# Side-chain swaps in a minibinder against a Verrucomicrobiales glucosamidase-like domain

A site built largely from loops poses an awkward chemical problem: exposed backbone groups and charged side chains lie among aromatic rings, and a binder must cover the rings while compensating any polar groups it shields from water. Such a site was examined on the mannosyl-glycoprotein endo-beta-N-acetylglucosamidase-like domain-containing protein of a Verrucomicrobiales bacterium, using an 89-residue minibinder. All structures and effects described here were computed, by predicting each complex and assessing its interface, and none was measured.

Target sequence: MHEPDFVYTNSQSFMDAVGHCVDFINFTTPRDKRVPRSIIIAMAGIESGWGTSRFTKEGNNLFGIRTWDPDTPQMKPLDLPNAEFGVKTYPTKCASVQDAINILNTHPAYEKFRIERKRQSELDAWDYNLLAYHISPWSTNEKYSKMIVNTIKSKELP

Starting binder sequence: MSLDTLSKEEFEENLEKTRKYFKSEEAWEEFKKKARAAMEADAEARGGSSTYSKRAIFRFLKKNEEELKKAVKEDALKQVFDELLPPPR

Predicted structure:
Amino acid sequence: MHEPDFVYTNSQSFMDAVGHCVDFINFTTPRDKRVPRSIIIAMAGIESGWGTSRFTKEGNNLFGIRTWDPDTPQMKPLDLPNAEFGVKTYPTKCASVQDAINILNTHPAYEKFRIERKRQSELDAWDYNLLAYHISPWSTNEKYSKMIVNTIKSKELP
Amino acid sequence: MSLDTLSKEEFEENLEKTRKYFKSEEAWEEFKKKARAAMEADAEARGGSSTYSKRAIFRFLKKNEEELKKAVKEDALKQVFDELLPPPR
């Protein structure tokens, strides 16, 4: 299986493209390390303005992932050219999906997300409220977890 | 919480979370002492700032990476970086 092209013209095709990245990544991801598809799609939509953000168009960064390492490929916000951080850039948009999944699987801030995912692996369906609650550290917006759940509902993601 | 900085309290809380990644209490205490000294020097160089720079935290960790690899448990180096450089992203 080869990495899919990332082509979109609207929010629906954007979500389809993100989902294809997740499917591609999951092909080589152990079941217990997979992040629910709908969560990744919702996060990408929220963070990228459904693919319209400059960081997504120019840097392939669907999630706004930052870096403080000057040697990592990155770009600066236009209004903060002297920021001590950068916004990571990737060779493809699917590479940024992989990075987001890696962060959720490894960063200490998401340990409770990993515990909840494991608890839910014994269920027939995901409880997105609880999973999204433990992704809250991703954003300074206190409503971030609710935004994820509301996006999953409003976009009719499974 | 700032995108570029941490409060001194947040930094201390994050330092304490790193204990479990170290092979020994002595190695961890030495690490904390060095980290505090480096962050205070950076804050002073920035005019006595009340916060610590995330870039300075990264520089400290990178500068001490070789010694840190020896002091931490197998495959724990990234986790120490992550604890001291927390989200949001």

In the starting model, the binder's N-terminal loop and third helix faced target residues R66, W68, D69, E84 and F85. Its fourth helix and proline-rich tail lay against target T106 to A109 and the region around P137. Each mutant was made from, and compared with, the working design, meaning the best sequence up to that point.

## F to M at position 58 and D to N at position 82

This mutant outperformed the starting sequence in silico and became the working design. Binder M58, in the third helix, rested against target W68 and D69 as the phenylalanine had. Binder N82, in the fourth helix, kept the aspartate's backbone hydrogen bond to target H107 and its contact with H107 and P108.

Elsewhere, the binder's L3 backbone gained a hydrogen bond to target W68, its D4 shifted from target F85 toward E84, and its K78 lost a hydrogen bond to target T106. A more flexible side chain at 58 or the removal of charge at 82 may have improved the fit, but neither was tested alone.

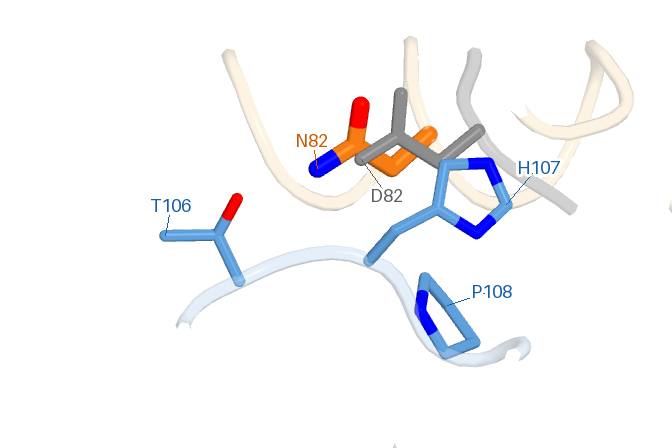
D to N at binder position 82 near target T106, H107 and P108, with the old side chain gray, the new one orange and target residues blue. The close-ups each come from a single predicted structure, whose polar contacts are dashed; the text goes by what most predictions agree on, which may be fewer bonds.

## R to G at position 55

Glycine at 55 underperformed in silico and was not kept. The arginine, in the third helix, had lain against target E84, whereas glycine only grazed W68 and E84. Binder D4 also lost its contacts with that glutamate. A new salt bridge from binder R59 to target E84 evidently did not make up for this, suggesting that a long, positive side chain suited position 55. Glycine may also have loosened the helix.

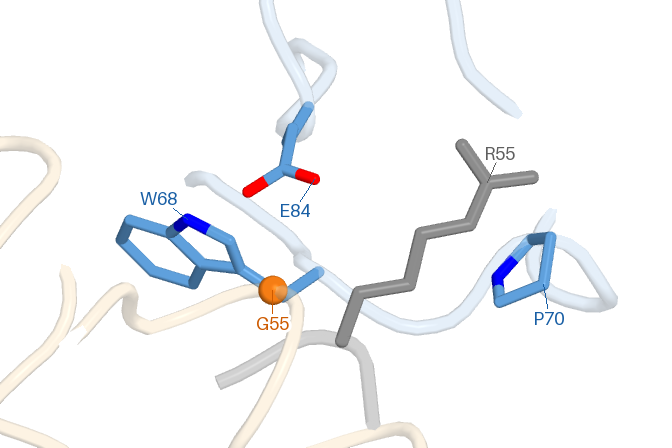
R to G at binder position 55, with target W68, P70 and E84.

## K to F at position 62 and P to G at position 87

Together these swaps were expected to hurt severely, and the mutant, which could not be placed reliably on the target, was dropped. Binder K62 had formed salt bridges from the third helix to target D69 and D71, which phenylalanine cannot do. Binder P87, in the tail, had touched target H107, A109 and Y110, and glycine offers neither its ring nor its stiffness. Either loss could have been responsible.

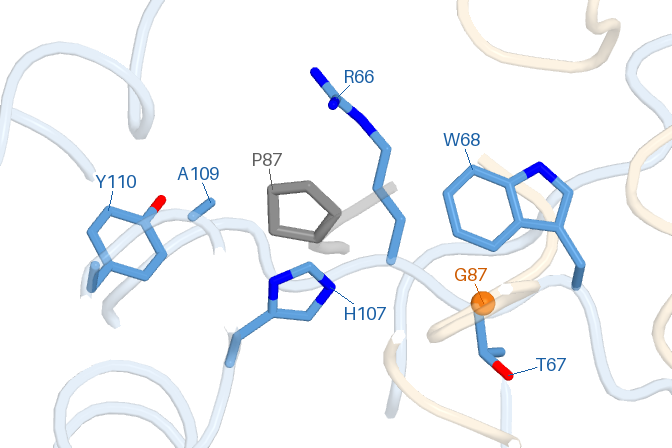
P to G at binder position 87, overlaid on the earlier design's pose, with target R66, T67, W68, H107, A109 and Y110.

## P to K at position 86

With lysine at 86, the binder underperformed in silico by a wide margin and had no dependable placement, so proline stayed. Binder P86 had only brushed target W68 and H107, too little contact to explain the result. Because proline restricts backbone rotation, its role may have been to shape the tail.

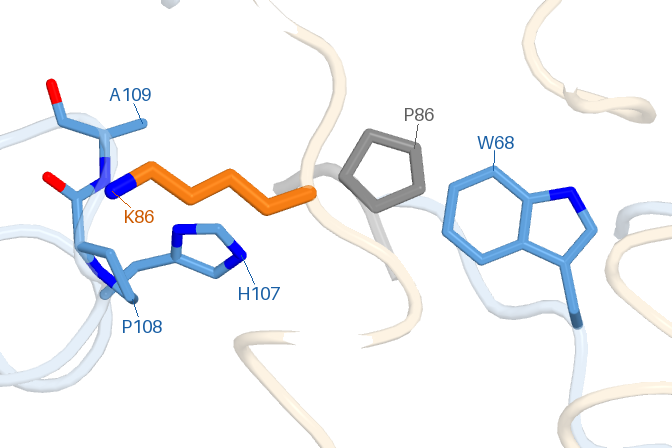
P to K at binder position 86, overlaid on the earlier design's pose, with target W68, H107, P108 and A109.

## V to T at position 72 and P to F at position 86

This pair was expected to hurt greatly and was discarded, its binding geometry being uncertain. Binder V72 sat in a loop with no consistent target contact, and P86 lay at the fringe of target W68 and H107. The outcome fitted a need for proline's shape at 86, which a hydrophobic ring would not supply, although an effect of T72 on the binder's fold could not be excluded.

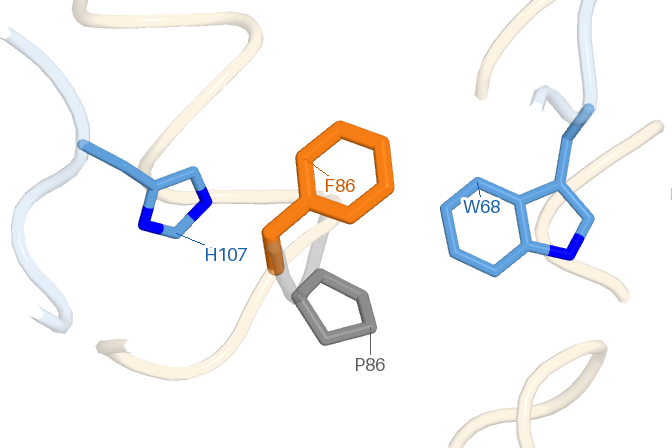
P to F at binder position 86, overlaid on the earlier design's pose, with target W68 and H107.

## R to S at position 89

Serine at the C-terminus underperformed heavily in silico and was rejected. In the working design, binder R89 formed a salt bridge with target E47, hydrogen-bonded to the F63 backbone and lay against G64, I65 and W138, while its own backbone bonded to Y110. Serine retained only contact with target W138 and a hydrogen bond to that residue's backbone. Binder D4 also let go of target E84.

Arginine's long stem and charged, hydrogen-donating tip appeared well matched to this mixed surface, despite the like charge of target R66 nearby.

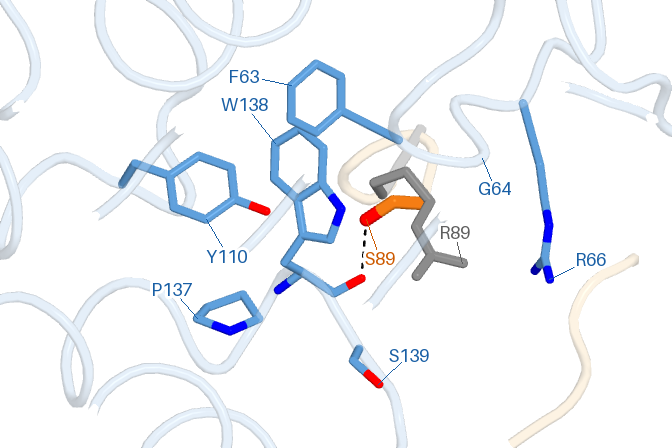
R to S at binder position 89, with target F63, G64, R66, Y110, P137, W138 and S139.

## R to E at position 55 and M to K at position 58

These third-helix swaps were expected to hurt badly, and the prediction settled on no trustworthy complex. Neither was retained. Binder R55 had adjoined target E84, where glutamate would bring like charges together. Binder M58 had covered target W68 and D69, and lysine would put a charge beside the tryptophan ring. Both were plausible costs, but they could not be separated.

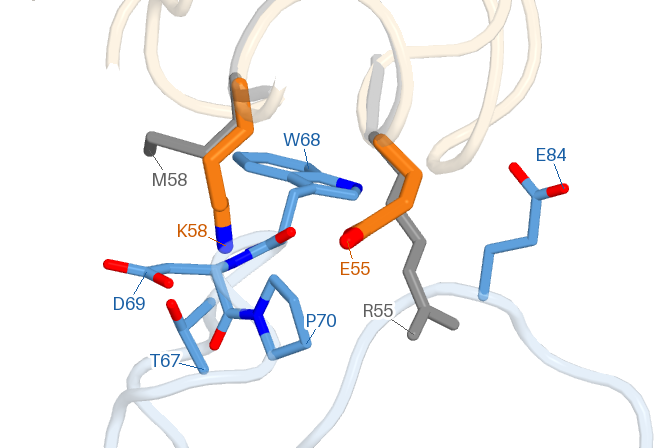
R to E at binder position 55 and M to K at 58, overlaid on the earlier design's pose, with target T67, W68, D69, P70 and E84.

## D to K at position 4 and P to Y at position 87

The double mutant strongly underperformed in silico, lacked a credible docked arrangement and was set aside. Although close to the like charge of target E84, binder D4 had hydrogen-bonded to the backbone of E84 and F85, and lysine could not accept such bonds. Tyrosine at 87 may separately have been too bulky or too flexible for the proline's place against target H107, A109 and Y110.

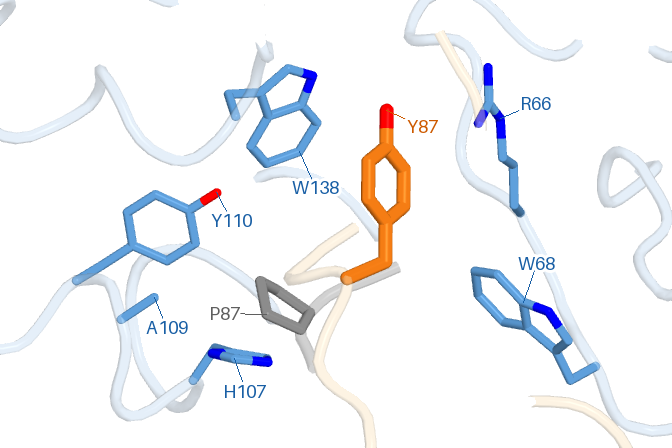
P to Y at binder position 87, with target R66, W68, H107, A109, Y110 and W138.

## E to R at position 83 and P to V at position 88

This combination was expected to hurt substantially and left the binder's position unresolved, so the working design stood. Binder E83 had contacted target P108 from the fourth helix. Binder P88 had nestled against target I65, R66 and I103, with a main-chain hydrogen bond to R66. Valine is also nonpolar but might not hold the tail in register for that bond. The arginine's share in the loss remained unknown.

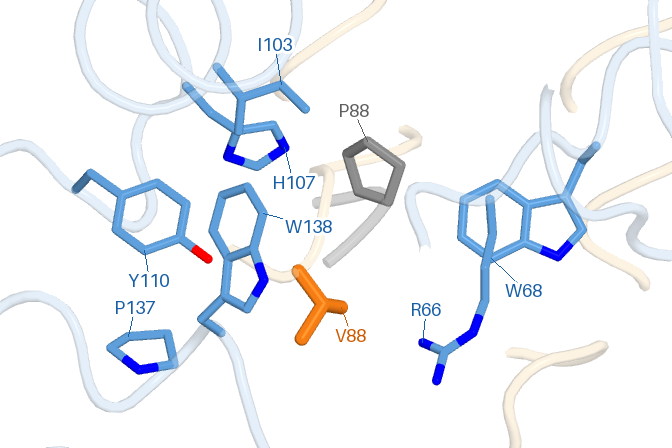
P to V at binder position 88, overlaid on the earlier design's pose, with target R66, W68, I103, H107, Y110, P137 and W138.

## K to P at position 54

Proline at 54 outperformed lysine in silico, and this mutant became the working design. Both residues touched target W68. Binder P86 now also settled against that ring, while binder L3 lost its hydrogen bond to W68 and D4 lost its bond to the target E84 backbone, along with its closeness to that like charge.

Position 54 begins the third helix, where proline is readily accommodated. A compact, uncharged residue plausibly suited the neighbouring tryptophan better than lysine had.

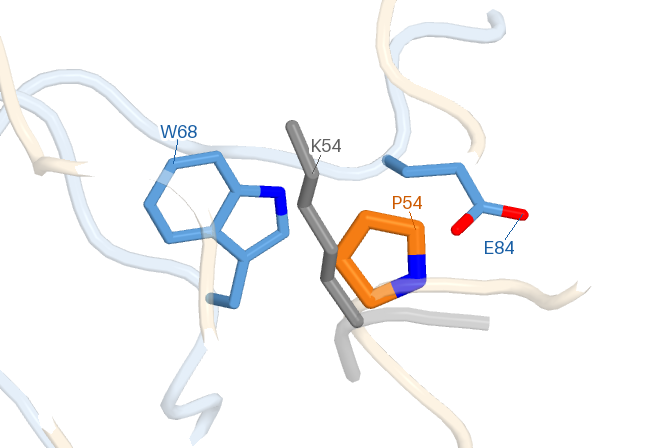
K to P at binder position 54, with target W68 and E84.

## S to K at position 53 and E to W at position 83

These swaps were expected to help, and both entered the working design. In the loop before the third helix, binder K53 gave up the serine's hydrogen bond to target E84 and made only glancing contact. Binder W83 lay against target P108, as the glutamate had. Binder L3 gained contact and a backbone hydrogen bond with target W68, and the N82 backbone bonded to target H107.

Aromatic rings pair well with proline, and lysine could offer longer-range attraction to E84, but neither swap could be credited individually.

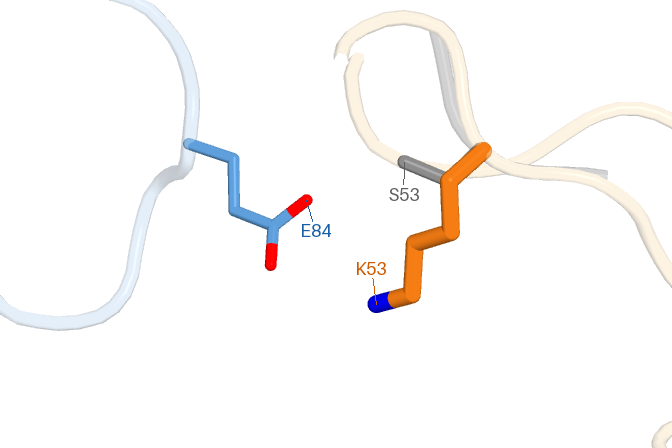
S to K at binder position 53, with target E84.

## P to D at position 54 and P to K at position 87

Replacing both prolines was expected to hurt sharply. No convincing complex emerged, and the prolines were kept. Binder P54 had rested on target W68, and P87 on target H107. Each swap put a charge against an aromatic ring and freed the backbone, so either site may have contributed.

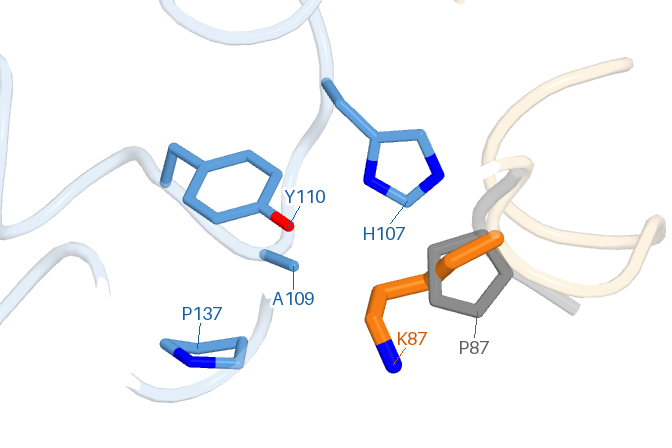
P to K at binder position 87, with target H107, A109, Y110 and P137.

## D to S at position 4 and R to Y at position 89

The mutant underperformed markedly in silico and was not adopted. Binder S4 made no persistent contact, losing the aspartate's bond to the target E84 backbone. Binder Y89 touched only target W138, without the E47 salt bridge or the arginine's hydrogen bonds. Binder L85 gained contact with target W68, but L3 and N82 lost their backbone bonds, and P88 left target I103. Given the serine result at 89, losing arginine probably mattered, and aromatic bulk seemed no substitute.

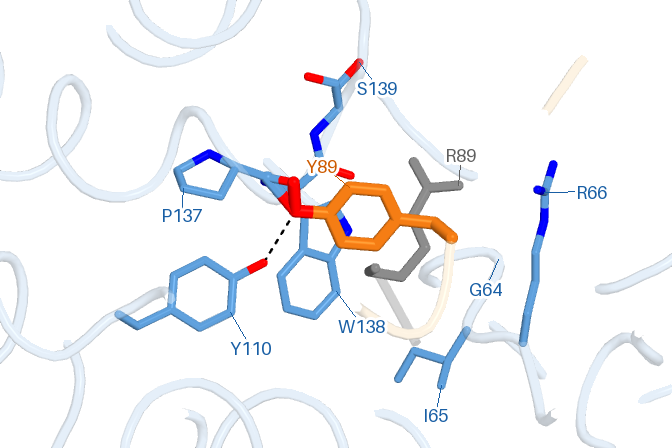
R to Y at binder position 89, with target G64, I65, R66, Y110, P137, W138 and S139.

## P to V at position 86 and P to S at position 87

These adjacent swaps were expected to hurt considerably and were abandoned, with the binder's orientation left in doubt. Binder P86 had contacted target W68, and P87 target H107. Even modestly sized replacements did poorly, consistent with the idea that the proline run preorganized the tail.

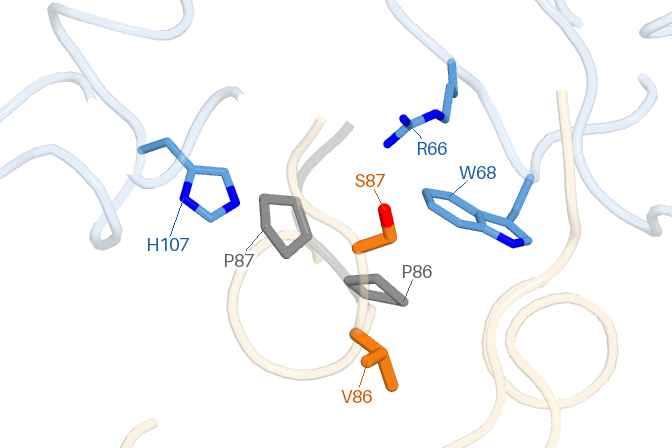
P to V at binder position 86 and P to S at 87, overlaid on the earlier design's pose, with target R66, W68 and H107.

## R to G at position 55 and R to N at position 89

Without these arginines, the mutant greatly underperformed in silico, and the working design was unchanged. Binder G55 lost the hydrogen bonds to the target W68 and E84 backbones, and binder R59 again bridged to E84. Binder N89, like serine, kept only contact and a backbone-directed hydrogen bond with target W138. A short, neutral amide apparently could not replace arginine's reach to target E47.

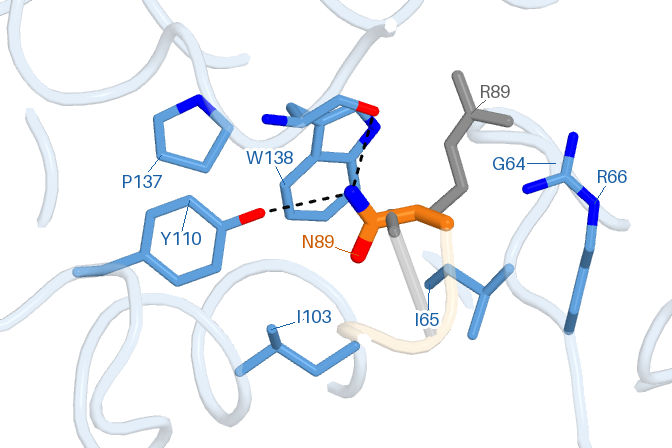
R to N at binder position 89, with target G64, I65, R66, I103, Y110, P137 and W138.

## L to M at position 3 and N to A at position 82

This pair was expected to hurt and was not kept. Binder M3 still met target R66 and F85 but lost the leucine's contact and backbone bond with W68. Binder A82 retained target P108 while losing both contact and the backbone bond with H107. Since these bonds used the binder's main chain, the side chains may have helped to position it, though the cost of each swap was not resolved.

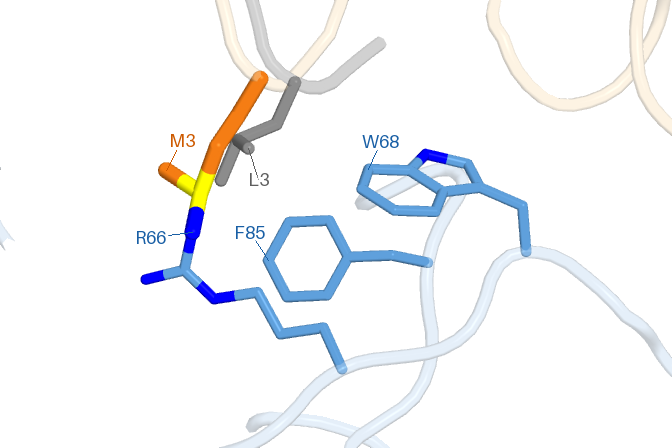
L to M at binder position 3, with target R66, W68 and F85.

## L to Y at position 3 and P to A at position 54

This mutant performed about level with the working design in silico and did not replace it. Binder Y3 touched target R66 and W68 but lost F85 and the backbone bond to W68, while binder R89 lost contact with target R66. Binder A54 still met target W68. Unless the swaps offset each other, position 3 tolerated an aromatic ring, and a small nonpolar residue sufficed at 54.

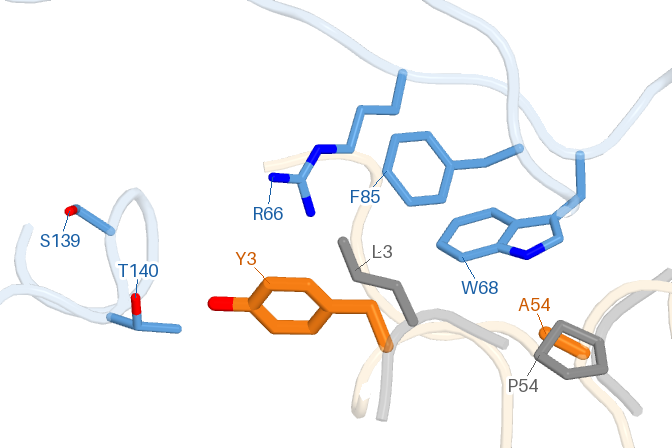
L to Y at binder position 3 and P to A at 54, with target R66, W68, F85, S139 and T140.

## The resulting design

The best design overall carried S to K at position 53, K to P at 54, F to M at 58, D to N at 82 and E to W at 83. It far outperformed the starting sequence in silico, and its interface was predicted with confidence.

Final binder sequence: MSLDTLSKEEFEENLEKTRKYFKSEEAWEEFKKKARAAMEADAEARGGSSTYKPRAIMRFLKKNEEELKKAVKEDALKQVFNWLLPPPR

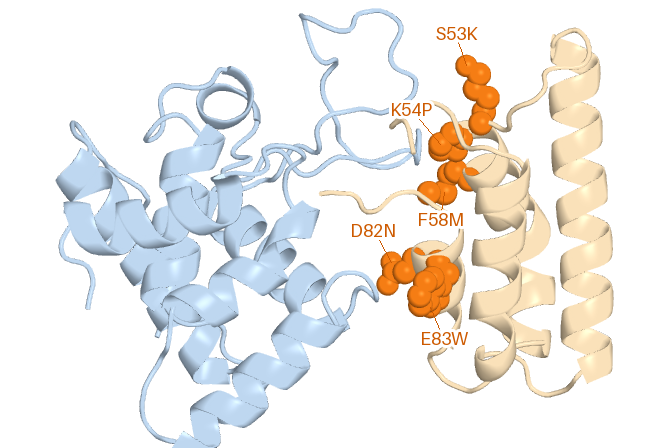
The whole final complex, with the target pale blue, the binder pale orange and side chains that differ from the start as orange spheres.

## What the predictions favored at this site

The predictions favored a stiff binder tail ending in arginine. Binder R89 reached target E47 and the F63 and W138 backbones, while prolines at 86 to 88 ran along target W68, H107, I103 and R66. Every mutant that altered these tail residues fared far worse, although only positions 86 and 89 were tested singly.

Around target W68, the models favored nonpolar binder residues: leucine at 3, proline or perhaps alanine at 54, and methionine at 58. The neighbouring acidic loops were met by binder R55 at target E84 and K62 at target D69 and D71, while binder D4 bonded to the E84 backbone. Against target H107 and P108, the preferred design carried neutral N82 and aromatic W83, each introduced alongside another swap.

The predictions argued against replacing either arginine, at 55 or 89, and against loosening the proline run. More tentatively, they disfavored new charges beside target W68 and the loss of K62's positive charge opposite the target's aspartates.